# Redesigning a minibinder against a bacterial CBS domain-containing protein

Target, a CBS domain-containing protein from bacteria: MNIAFFLTPKNEVIYEYLDATMRQVIERMEHHGYTAIPLIDKEGKYVGTLTEGDLLWKLKNTPDLNFKNTENVRIIDIPRKRKHKSVSINADVESLISLATNQNFVPVVDDEGIFIGIIKRSDIINYCYSEMRKKKIV

Starting minibinder: SPEEIIAELMKTPEGREKLRELAPYLFPLSKKLDKELDKQESSESEAAQEKRAIIAIALQIFFRIFLQFMKEEERQQ

A model of the two together, with the target as the first chain:
């Protein structure tokens, strides 16, 4: 089974650049209802994931920061506590599942680390159930 | 390990039927666990980390059962 089957491609994913501001990220996460956003560099390489938790802790740990001045903070200056590990587009499904048990989505990259998209854990779960129903296992 | 237990069950018709009987219950549970992991992902408390670990194990069991059924079917084709 090719993991590209589960892919939400980059053009359907909300992501941000490291030089974007905290305000820009908050507005995009709010507008789209996202709790986490992939980060890429200027070359398009995946460099990490920023979560609502990371934003919350930045606000709590920075006395002069509030929601009205978040444009003064760049994403690169926000500590990230979790490492969302990526998989290669050429990885096997077992490698994907190993990550998906601990990550709500798995970033997908090519051989050069260029961000191609993500695979959502919920999409894997929904596919599993759909196949089990088609085969009358459920 | 969950992998070893599931692989052992898949060796016999009785084990496969037992796993098949569990499948209808595993999907609703897995969807609930997936949503709970999303809620816990932003928390760094020790209790949240422990809960995430337990949920991850349960999800691993679900995925391994599915993969074993799919591998068995492909080999029969």
């Amino acid at each position: 089974m090719n993991i590209a089957f589960f892919l939400t491609p980059k053009n359907e994913v909300i992501y941000e650049y490291l030089d974007a501001t905290m305000r820009q990220v908050i507005e995009r996460m709010e507008h789209h209802g996202y709790t986490a956003i992939p980060l890429i560099d200027k070359e398009g390489k995946y460099v990490g994931t920023l979560t609502e938790g990371d934003l919350l802790w930045k606000l709590k740990n920075t006395p002069d920061l509030n929601f009205k001045n978040t444009e003064n903070v760049r994403i690169i200056d926000i500590p990230r506590k979790r490492k969302h590990k990526s998989v290669s587009i050429n990885a096997d499904v077992e490698s994907l599942i190993s990550l998906a048990t601990n990550q709500n989505f798995v970033p997908v990259v090519d051989d050069e680390g260029i961000f191609i998209g993500i695979i959502k854990r919920s999409d894997i779960i929904n596919y599993c159930y759909s196949e089990m129903r088609k085969k009358k296992i459920v | 390990s969950p992998e070893e237990i599931i692989a052992e069950l898949m060796k016999t018709p009785e084990g496969r039927e037992k796993l098949r009987e569990l499948a209808p219950y595993l999907f609703p549970l897995s969807k609930k666990l997936d949503k709970e992991l999303d809620k816990q992902e932003s928390s760094e408390s020790e209790a949240a980390q422990e809960k995430r670990a337990i949920i991850a194990i349960a999800l691993q069991i679900f995925f391994r059962i599915f993969l074993q059924f799919m591998k068995e079917e492909e080999r029969q084709q």

All structures and outcomes here come from a structure prediction model, and none has been tested by experiment.

## Trial 1

In the binder's second helix, alanine 23 changes to glycine and aspartate 34 to glutamate. Ala23 grazes target Met132, Ile137 and Val138, while Asp34 forms a salt bridge with Arg121 and rests against Ile125.

The predicted verdict for binding is impairment. The variant cannot be placed reliably on the target. Glycine may loosen the helix, or the longer acid may fit Arg121 poorly.

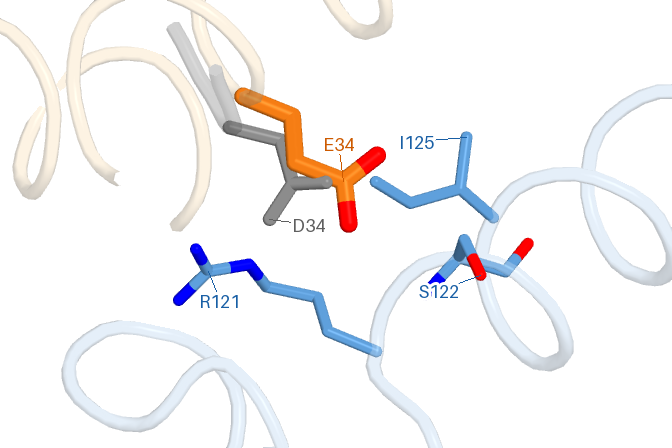
Aspartate 34 to glutamate near target Arg121, Ser122 and Ile125, with the old side chain gray, the new one orange and target residues blue. Each close-up shows one of several predicted models, with close polar atoms joined by dashes; the text goes by what most predictions agree on, which may be fewer bonds.

## Trial 2

Alanine 23 to glycine now comes with aspartate 38 to glutamate and glutamate 41 to aspartate. Asp38 pairs with target Arg121, and Glu41, in the binder's loop, hydrogen-bonds to Arg82 and Asn104.

Predicted binding is down against the parent, and the pose is uncertain. Both acids keep their charge but change their reach, which may matter, though Gly23 is again a suspect.

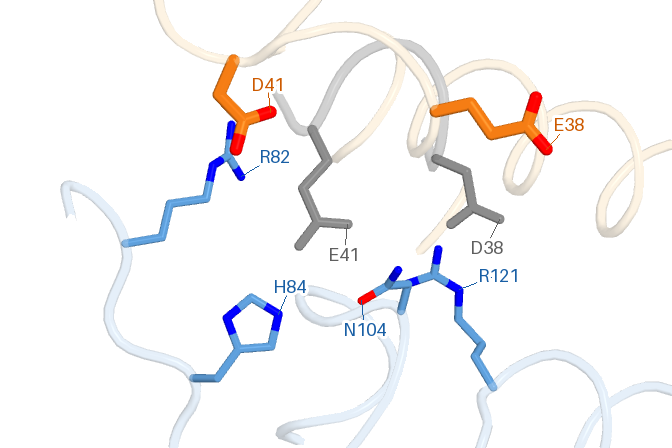
Glutamate 41 to aspartate and aspartate 38 to glutamate, overlaid on the parent's pose near target Arg82, His84, Asn104 and Arg121.

## Trial 3

The changes are phenylalanine 27 to isoleucine, lysine 31 to arginine and phenylalanine 63 to proline. Phe27 lies against target Ile125 and Tyr129, and Lys31 hydrogen-bonds to Asn126. Phe63, in the third helix, sits among target Ile97, Thr101, Ile124, Ile125 and Cys128.

With these applied, contact with the target is expected to weaken. No dependable pose emerges. Proline could kink the helix, and losing both rings probably adds to the cost.

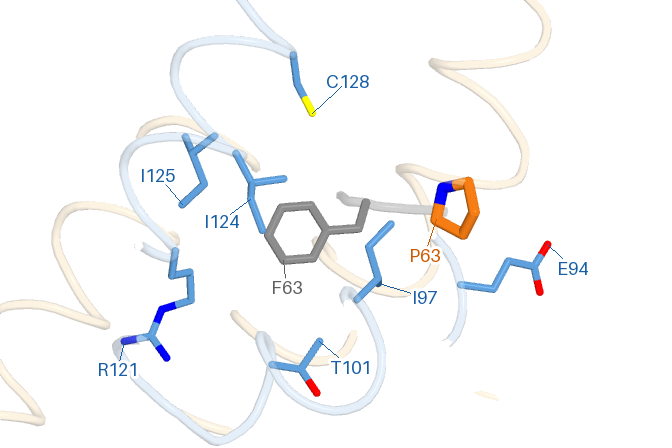
Phenylalanine 63 to proline, overlaid on the parent's pose near target Ile97, Thr101, Ile124, Ile125 and Cys128.

## Trial 4

Aspartate 34 changes to methionine, leucine 59 to lysine and phenylalanine 63 to alanine. Asp34 and Leu59 both meet target Arg121, and Phe63 covers the hydrophobic patch around Ile97 and Ile124.

This variant's predicted hold is weaker than the parent's, and its placement is unresolved. Removing an acid and adding a positive charge near Arg121 could each hurt, as could trimming the ring to a methyl group.

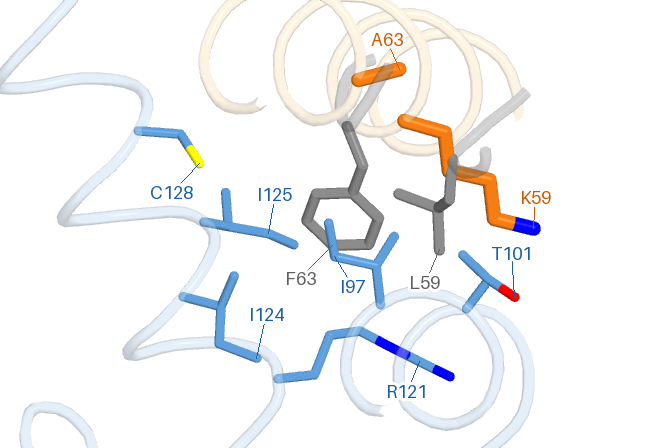
Phenylalanine 63 to alanine and leucine 59 to lysine near target Ile97, Arg121, Ile124 and Ile125.

## Trial 5

Phenylalanine 27 changes to methionine and aspartate 38 to asparagine. The ring touches target Ile125 and Tyr129, and the acid pairs with Arg121.

The computed verdict is impaired binding, without a trustworthy pose. Asparagine cannot form a salt bridge and methionine lacks a flat face, so either might be responsible.

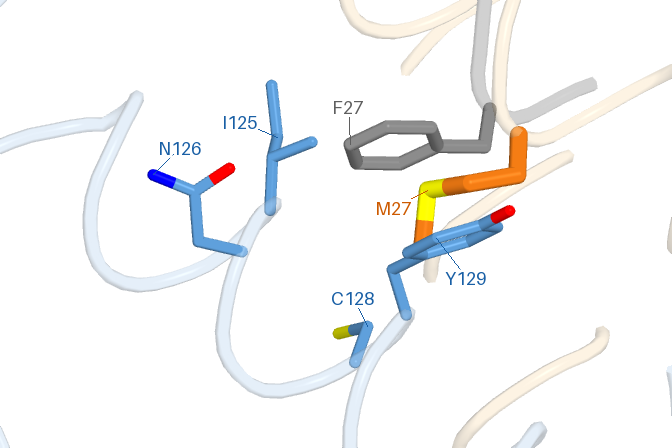
Phenylalanine 27 to methionine near target Ile125, Asn126, Cys128 and Tyr129.

## Trial 6

The only change is phenylalanine 63 to tyrosine, on the ring that sits between the target helices bearing Ile97 and Ile125.

Predicted binding is up, and this design becomes the parent. The pose shifts, with Tyr63 now against target Val93, Glu94 and Ile97. Binder Lys31 gains contact with Ile125, while Asp38 loses its salt bridge to Arg121. The hydroxyl may favor a more exposed seat for the ring, although no hydrogen bond appears to explain the gain.

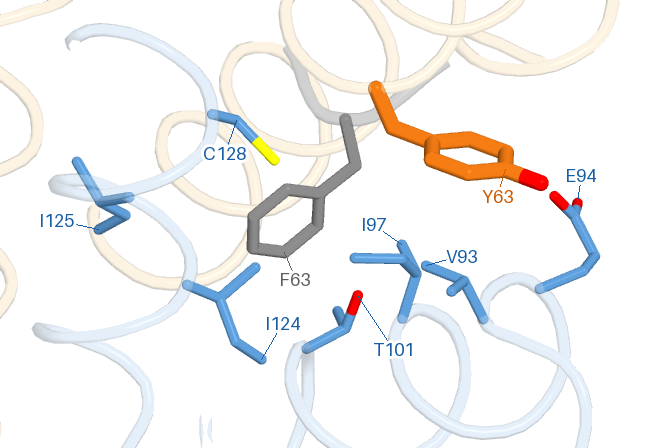
Phenylalanine 63 to tyrosine near target Val93, Glu94, Ile97 and Ile125.

## Trial 7

Serine 42 changes to isoleucine, and tyrosine 63 returns to phenylalanine. Ser42, in the loop, only brushes target Arg82, while Tyr63 meets Val93, Glu94 and Ile97.

Contact with the target should weaken, by the prediction. The pose becomes doubtful. This agrees with the advantage of tyrosine in trial 6, though Ile42 may contribute.

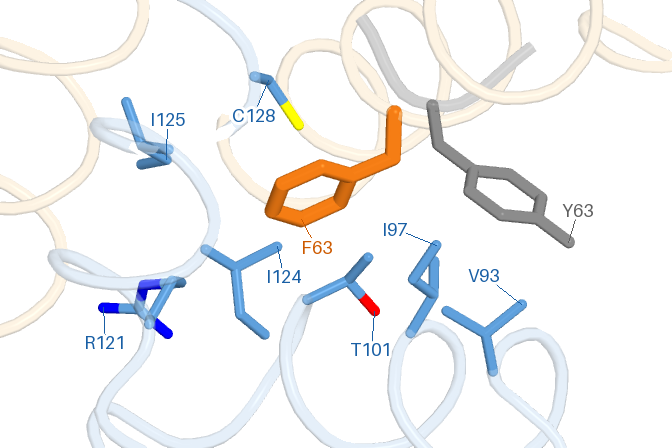
Tyrosine 63 to phenylalanine near target Val93, Ile97, Ile124 and Ile125.

## Trial 8

In the second helix, arginine 20 changes to asparagine and leucine 37 to phenylalanine. Arg20 leans on target Ile137, and Leu37 just reaches Arg121.

The variant's modelled grip is far weaker than the parent's, with no settled pose. Asparagine may be too short to reach Ile137, or the new ring may crowd Arg121.

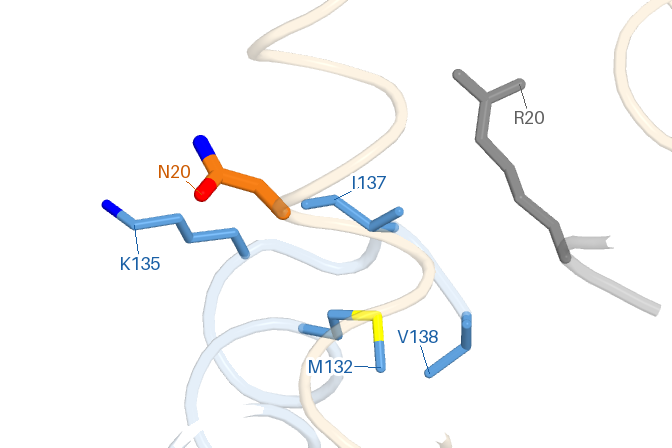
Arginine 20 to asparagine, overlaid on the parent's pose near target Met132, Lys135, Ile137 and Val138.

## Trial 9

Phenylalanine 27 to methionine is tried alone. The ring still lies against target Ile125 and Tyr129.

The predicted verdict is impairment, and the binder's position is uncertain. Since methionine is also hydrophobic, the site probably depends on the size and rigid shape of phenylalanine.

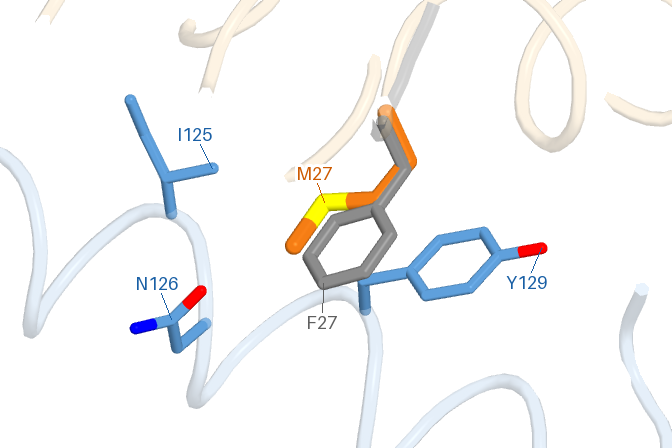
Phenylalanine 27 to methionine beside target Ile125, Asn126 and Tyr129.

## Trial 10

Proline 24 changes to isoleucine and serine 30 to leucine, both in the second helix. Pro24 skims target Tyr129 and Val138, and Ser30 skims Ile125.

Predicted binding is far up, giving a new parent. Ile24 settles against Val138 and Leu30 against Ile125, while binder Phe62 and Phe66 regain target Cys128. Larger hydrophobic side chains seem to fill gaps, and removing proline may steady the helix. The two changes' contributions cannot be separated.

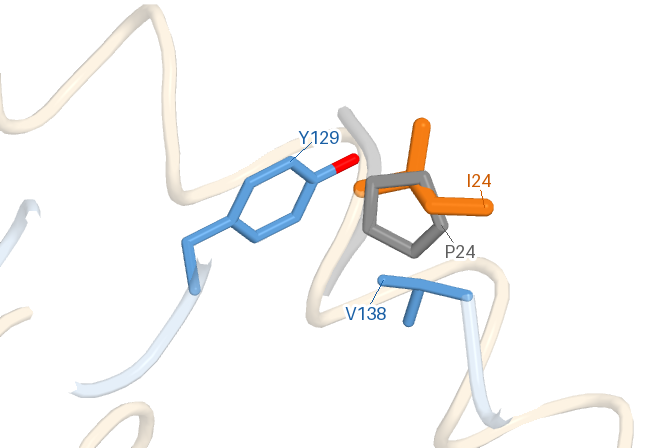
Proline 24 to isoleucine near target Tyr129 and Val138.

## Trial 11

The changes are aspartate 38 to asparagine, alanine 56 to leucine and glutamate 73 to aspartate. Asp38 hydrogen-bonds to target Thr35 and Asn104. In the third helix, Ala56 touches target Thr101 and Glu73 touches Lys135.

Contact with the target is expected to weaken greatly. Asn38 hydrogen-bonds to Arg121, Leu56 stays on Thr101 and Asp73 gains a salt bridge with Lys135, but binder Leu30 loses Ile125. Removing negative charge near Arg121 may be costly, though the contacts do not clearly explain so large a drop.

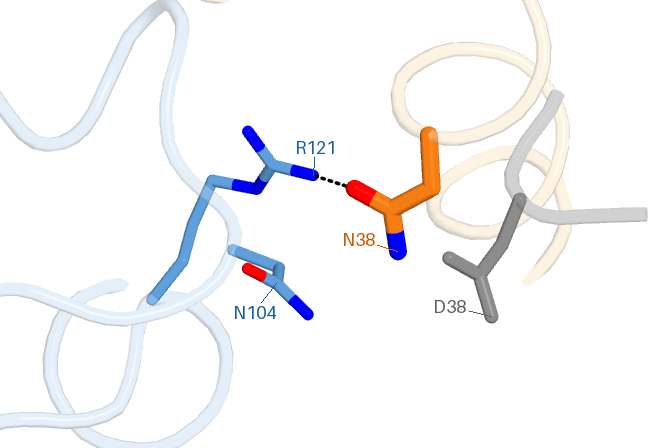
Aspartate 38 to asparagine near target Asn104 and Arg121, with the parent overlaid on the variant's pose.

## Trial 12

Serine 42 changes to glycine, isoleucine 55 to methionine and alanine 56 to leucine. Ser42 grazes target Thr51 and Gly53, Ile55 rests on Arg121, and Ala56 on Thr101.

The variant's predicted hold is stronger, and it becomes the parent. Met55 spans Thr101 and Arg121, Leu56 contacts Thr101, and Gly42 only brushes Arg82. Binder Asp34 and Leu37 gain contacts with Arg121. Longer nonpolar side chains may cover this area better, or glycine may ease the loop. Leu56 is evidently tolerated here, making it a less likely culprit in trial 11.

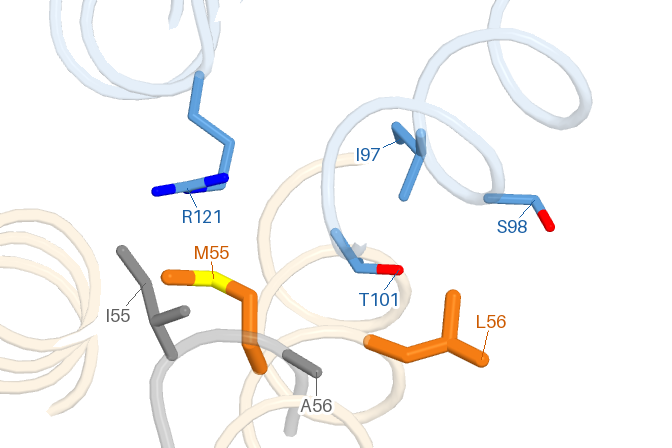
Isoleucine 55 to methionine and alanine 56 to leucine near target Ile97, Ser98, Thr101 and Arg121.

## Trial 13

Phenylalanine 69 changes to leucine. The ring, late in the third helix, touches target Ile137.

The predicted verdict for binding is essentially no change, and the parent stays. Leu69 keeps the Ile137 contact, which binder Met70 and Glu73 now share. A nonaromatic hydrophobic group seems sufficient at this edge.

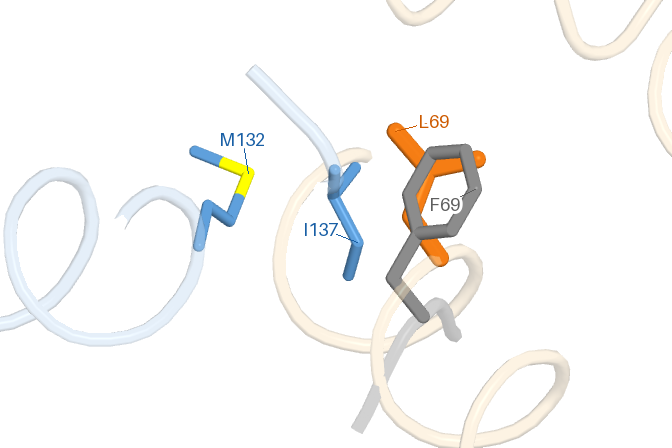
Phenylalanine 69 to leucine near target Met132 and Ile137.

## Trial 14

The changes are phenylalanine 27 to tryptophan, aspartate 34 to serine and leucine 56 to methionine. Phe27 contacts target Ile125 and Tyr129, Asp34 holds Arg121 through a salt bridge and a backbone hydrogen bond, and Leu56 meets Thr101.

Computed binding is down against the parent. Trp27 additionally reaches Asn126 and Met56 reaches Ser98, while Ser34 keeps only hydrogen bonds to Arg121. The lost charge pair may outweigh the added surface, though tryptophan could also fit poorly.

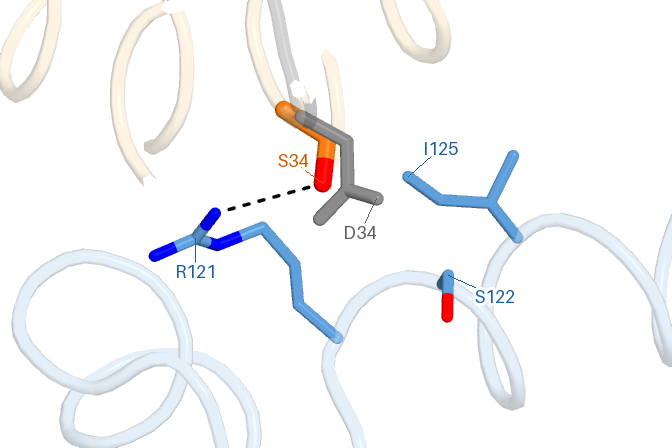
Aspartate 34 to serine near target Arg121, Ser122 and Ile125.

## Trial 15

Phenylalanine 27 changes to glycine and phenylalanine 66 to asparagine. Phe27 covers target Ile125 and Tyr129, while Phe66 nestles among Met1, Tyr127, Cys128, Glu131 and Met132.

Contact with the target is predicted to weaken sharply. Gly27 scarcely reaches Tyr129, and Asn66 retains only Cys128 and Met132. Removing both rings probably leaves much of the target helix's nonpolar surface uncovered.

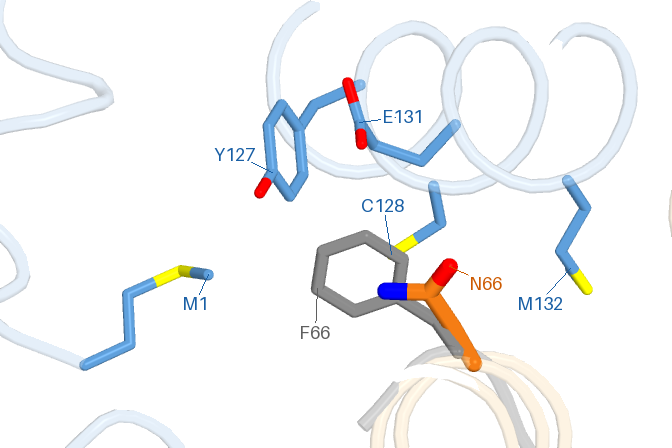
Phenylalanine 66 to asparagine near target Met1, Tyr127, Cys128, Glu131 and Met132.

## Trial 16

Glutamine 60, in the third helix, changes to threonine. It makes only glancing contact with target Ile97.

The variant's modelled hold is about as strong as the parent's, and the change is not kept. Thr60 is just as distant a partner for Ile97, suggesting that this position contributes little.

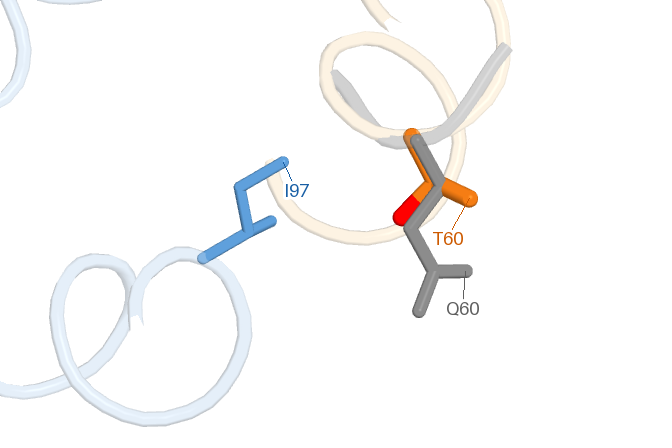
Glutamine 60 to threonine near target Ile97.

## Trial 17

The changes are glutamate 41 to aspartate, arginine 52 to glutamate and phenylalanine 69 to histidine. Glu41 forms a salt bridge with target Arg82 and hydrogen bonds with His84 and Asn104. Arg52 rests on target Asn102, and Phe69 on Ile137.

The predicted verdict is severe impairment. The pose shifts, Asp41 has no lasting partner, and Glu52 and His69 hardly reach the target. Binder Arg20 and Ile24 also lose Ile137 and Val138. Aspartate may be too short for the polar cluster, and histidine too polar for Ile137.

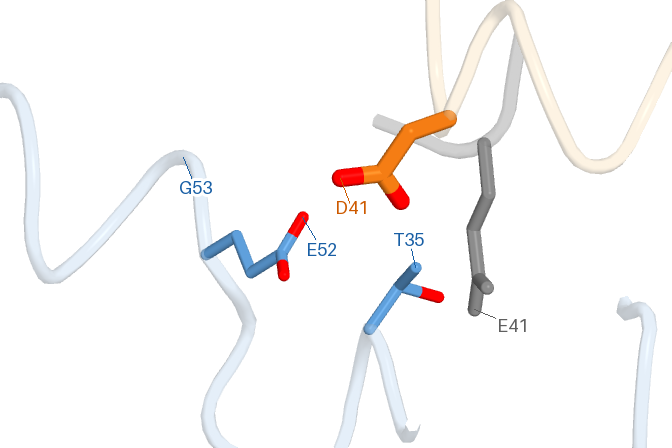
Glutamate 41 to aspartate near target Thr35, Glu52 and Gly53, with the parent overlaid on the variant's pose.

## Trial 18

Arginine 52 to glutamate is tried alone, at the third-helix position touching target Asn102.

Predicted binding is roughly flat, so the parent stays. Glu52 keeps the Asn102 contact, and charge appears to matter little here. This points to Asp41, His69 or the combination as the cause in trial 17.

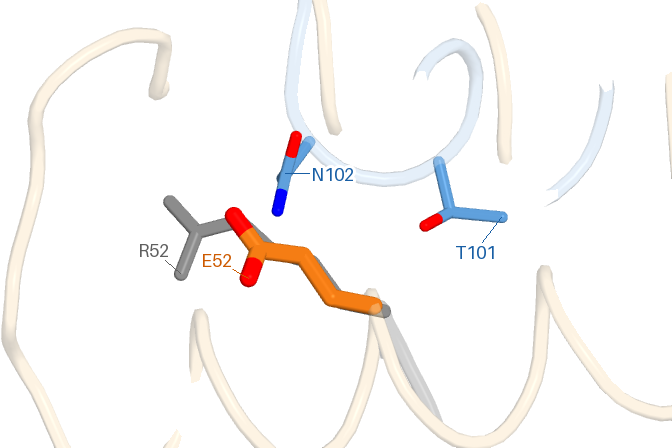
Arginine 52 to glutamate near target Thr101 and Asn102.

## Trial 19

The changes are isoleucine 24 to lysine, leucine 59 to glutamate and phenylalanine 69 to leucine. These residues contact target Val138, Ile97 and Ile137, respectively.

Contact with the target is expected to weaken greatly. Lys24 and Leu69 keep their partners, but Glu59 leaves Ile97, the pose shifts and binder Asp34 loses contacts with Arg121. Leu69 was neutral alone, so placing charges at the hydrophobic positions 24 and 59 is the likelier cause.

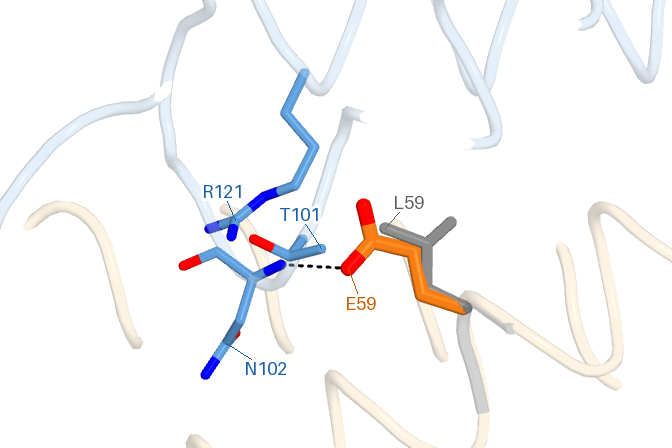
Leucine 59 to glutamate near target Thr101, Asn102 and Arg121, with the parent overlaid on the variant's pose.

## The final design

The best design is the one from trial 12: SPEEIIAELMKTPEGREKLRELAIYLFPLLKKLDKELDKQEGSESEAAQEKRAIMLIALQIFYRIFLQFMKEEERQQ

It carries Ile24, Leu30, Gly42, Met55, Leu56 and Tyr63. Its predicted binding is far better than the starting design's, and its interface is modelled with confidence.

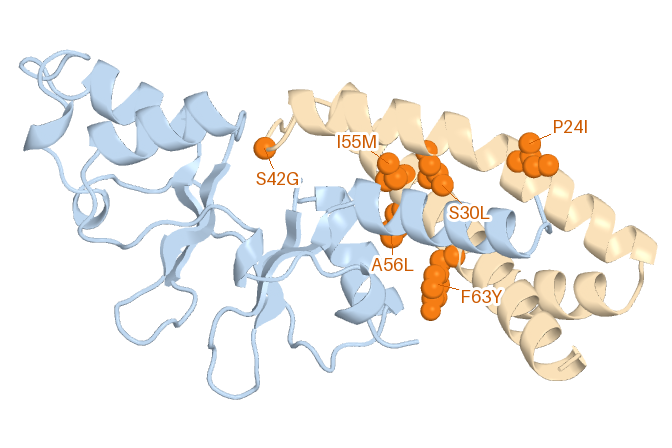
The final complex, with the target pale blue, the binder pale orange and side chains that differ from the start shown as orange spheres.

## What this target wants

The predictions favor hydrophobic cover for the target helix bearing Ile125, Cys128, Tyr129 and Met132, supplied by binder Phe27, Leu30, Phe62 and Phe66. At position 63 they prefer tyrosine, beside target Val93 and Ile97. These two preferences have single-change support: tyrosine over phenylalanine at 63, and phenylalanine over methionine at 27.

Around this core, they favor sizeable nonpolar side chains at binder positions 24, 55, 56 and 59, facing target Val138, Thr101 and Ile97. They also favor keeping the binder's acids, with Asp34 and Asp38 at target Arg121 and Glu41 reaching Arg82, His84 and Asn104. This evidence comes from combined changes and is less certain.

There is some freedom at the edges, where Glu52, Thr60 and Leu69 each leave predicted binding about level. The predictions argue against stripping the central rings, putting proline or glycine into the contact helices, adding charge to hydrophobic positions, and neutralizing or resizing those acids.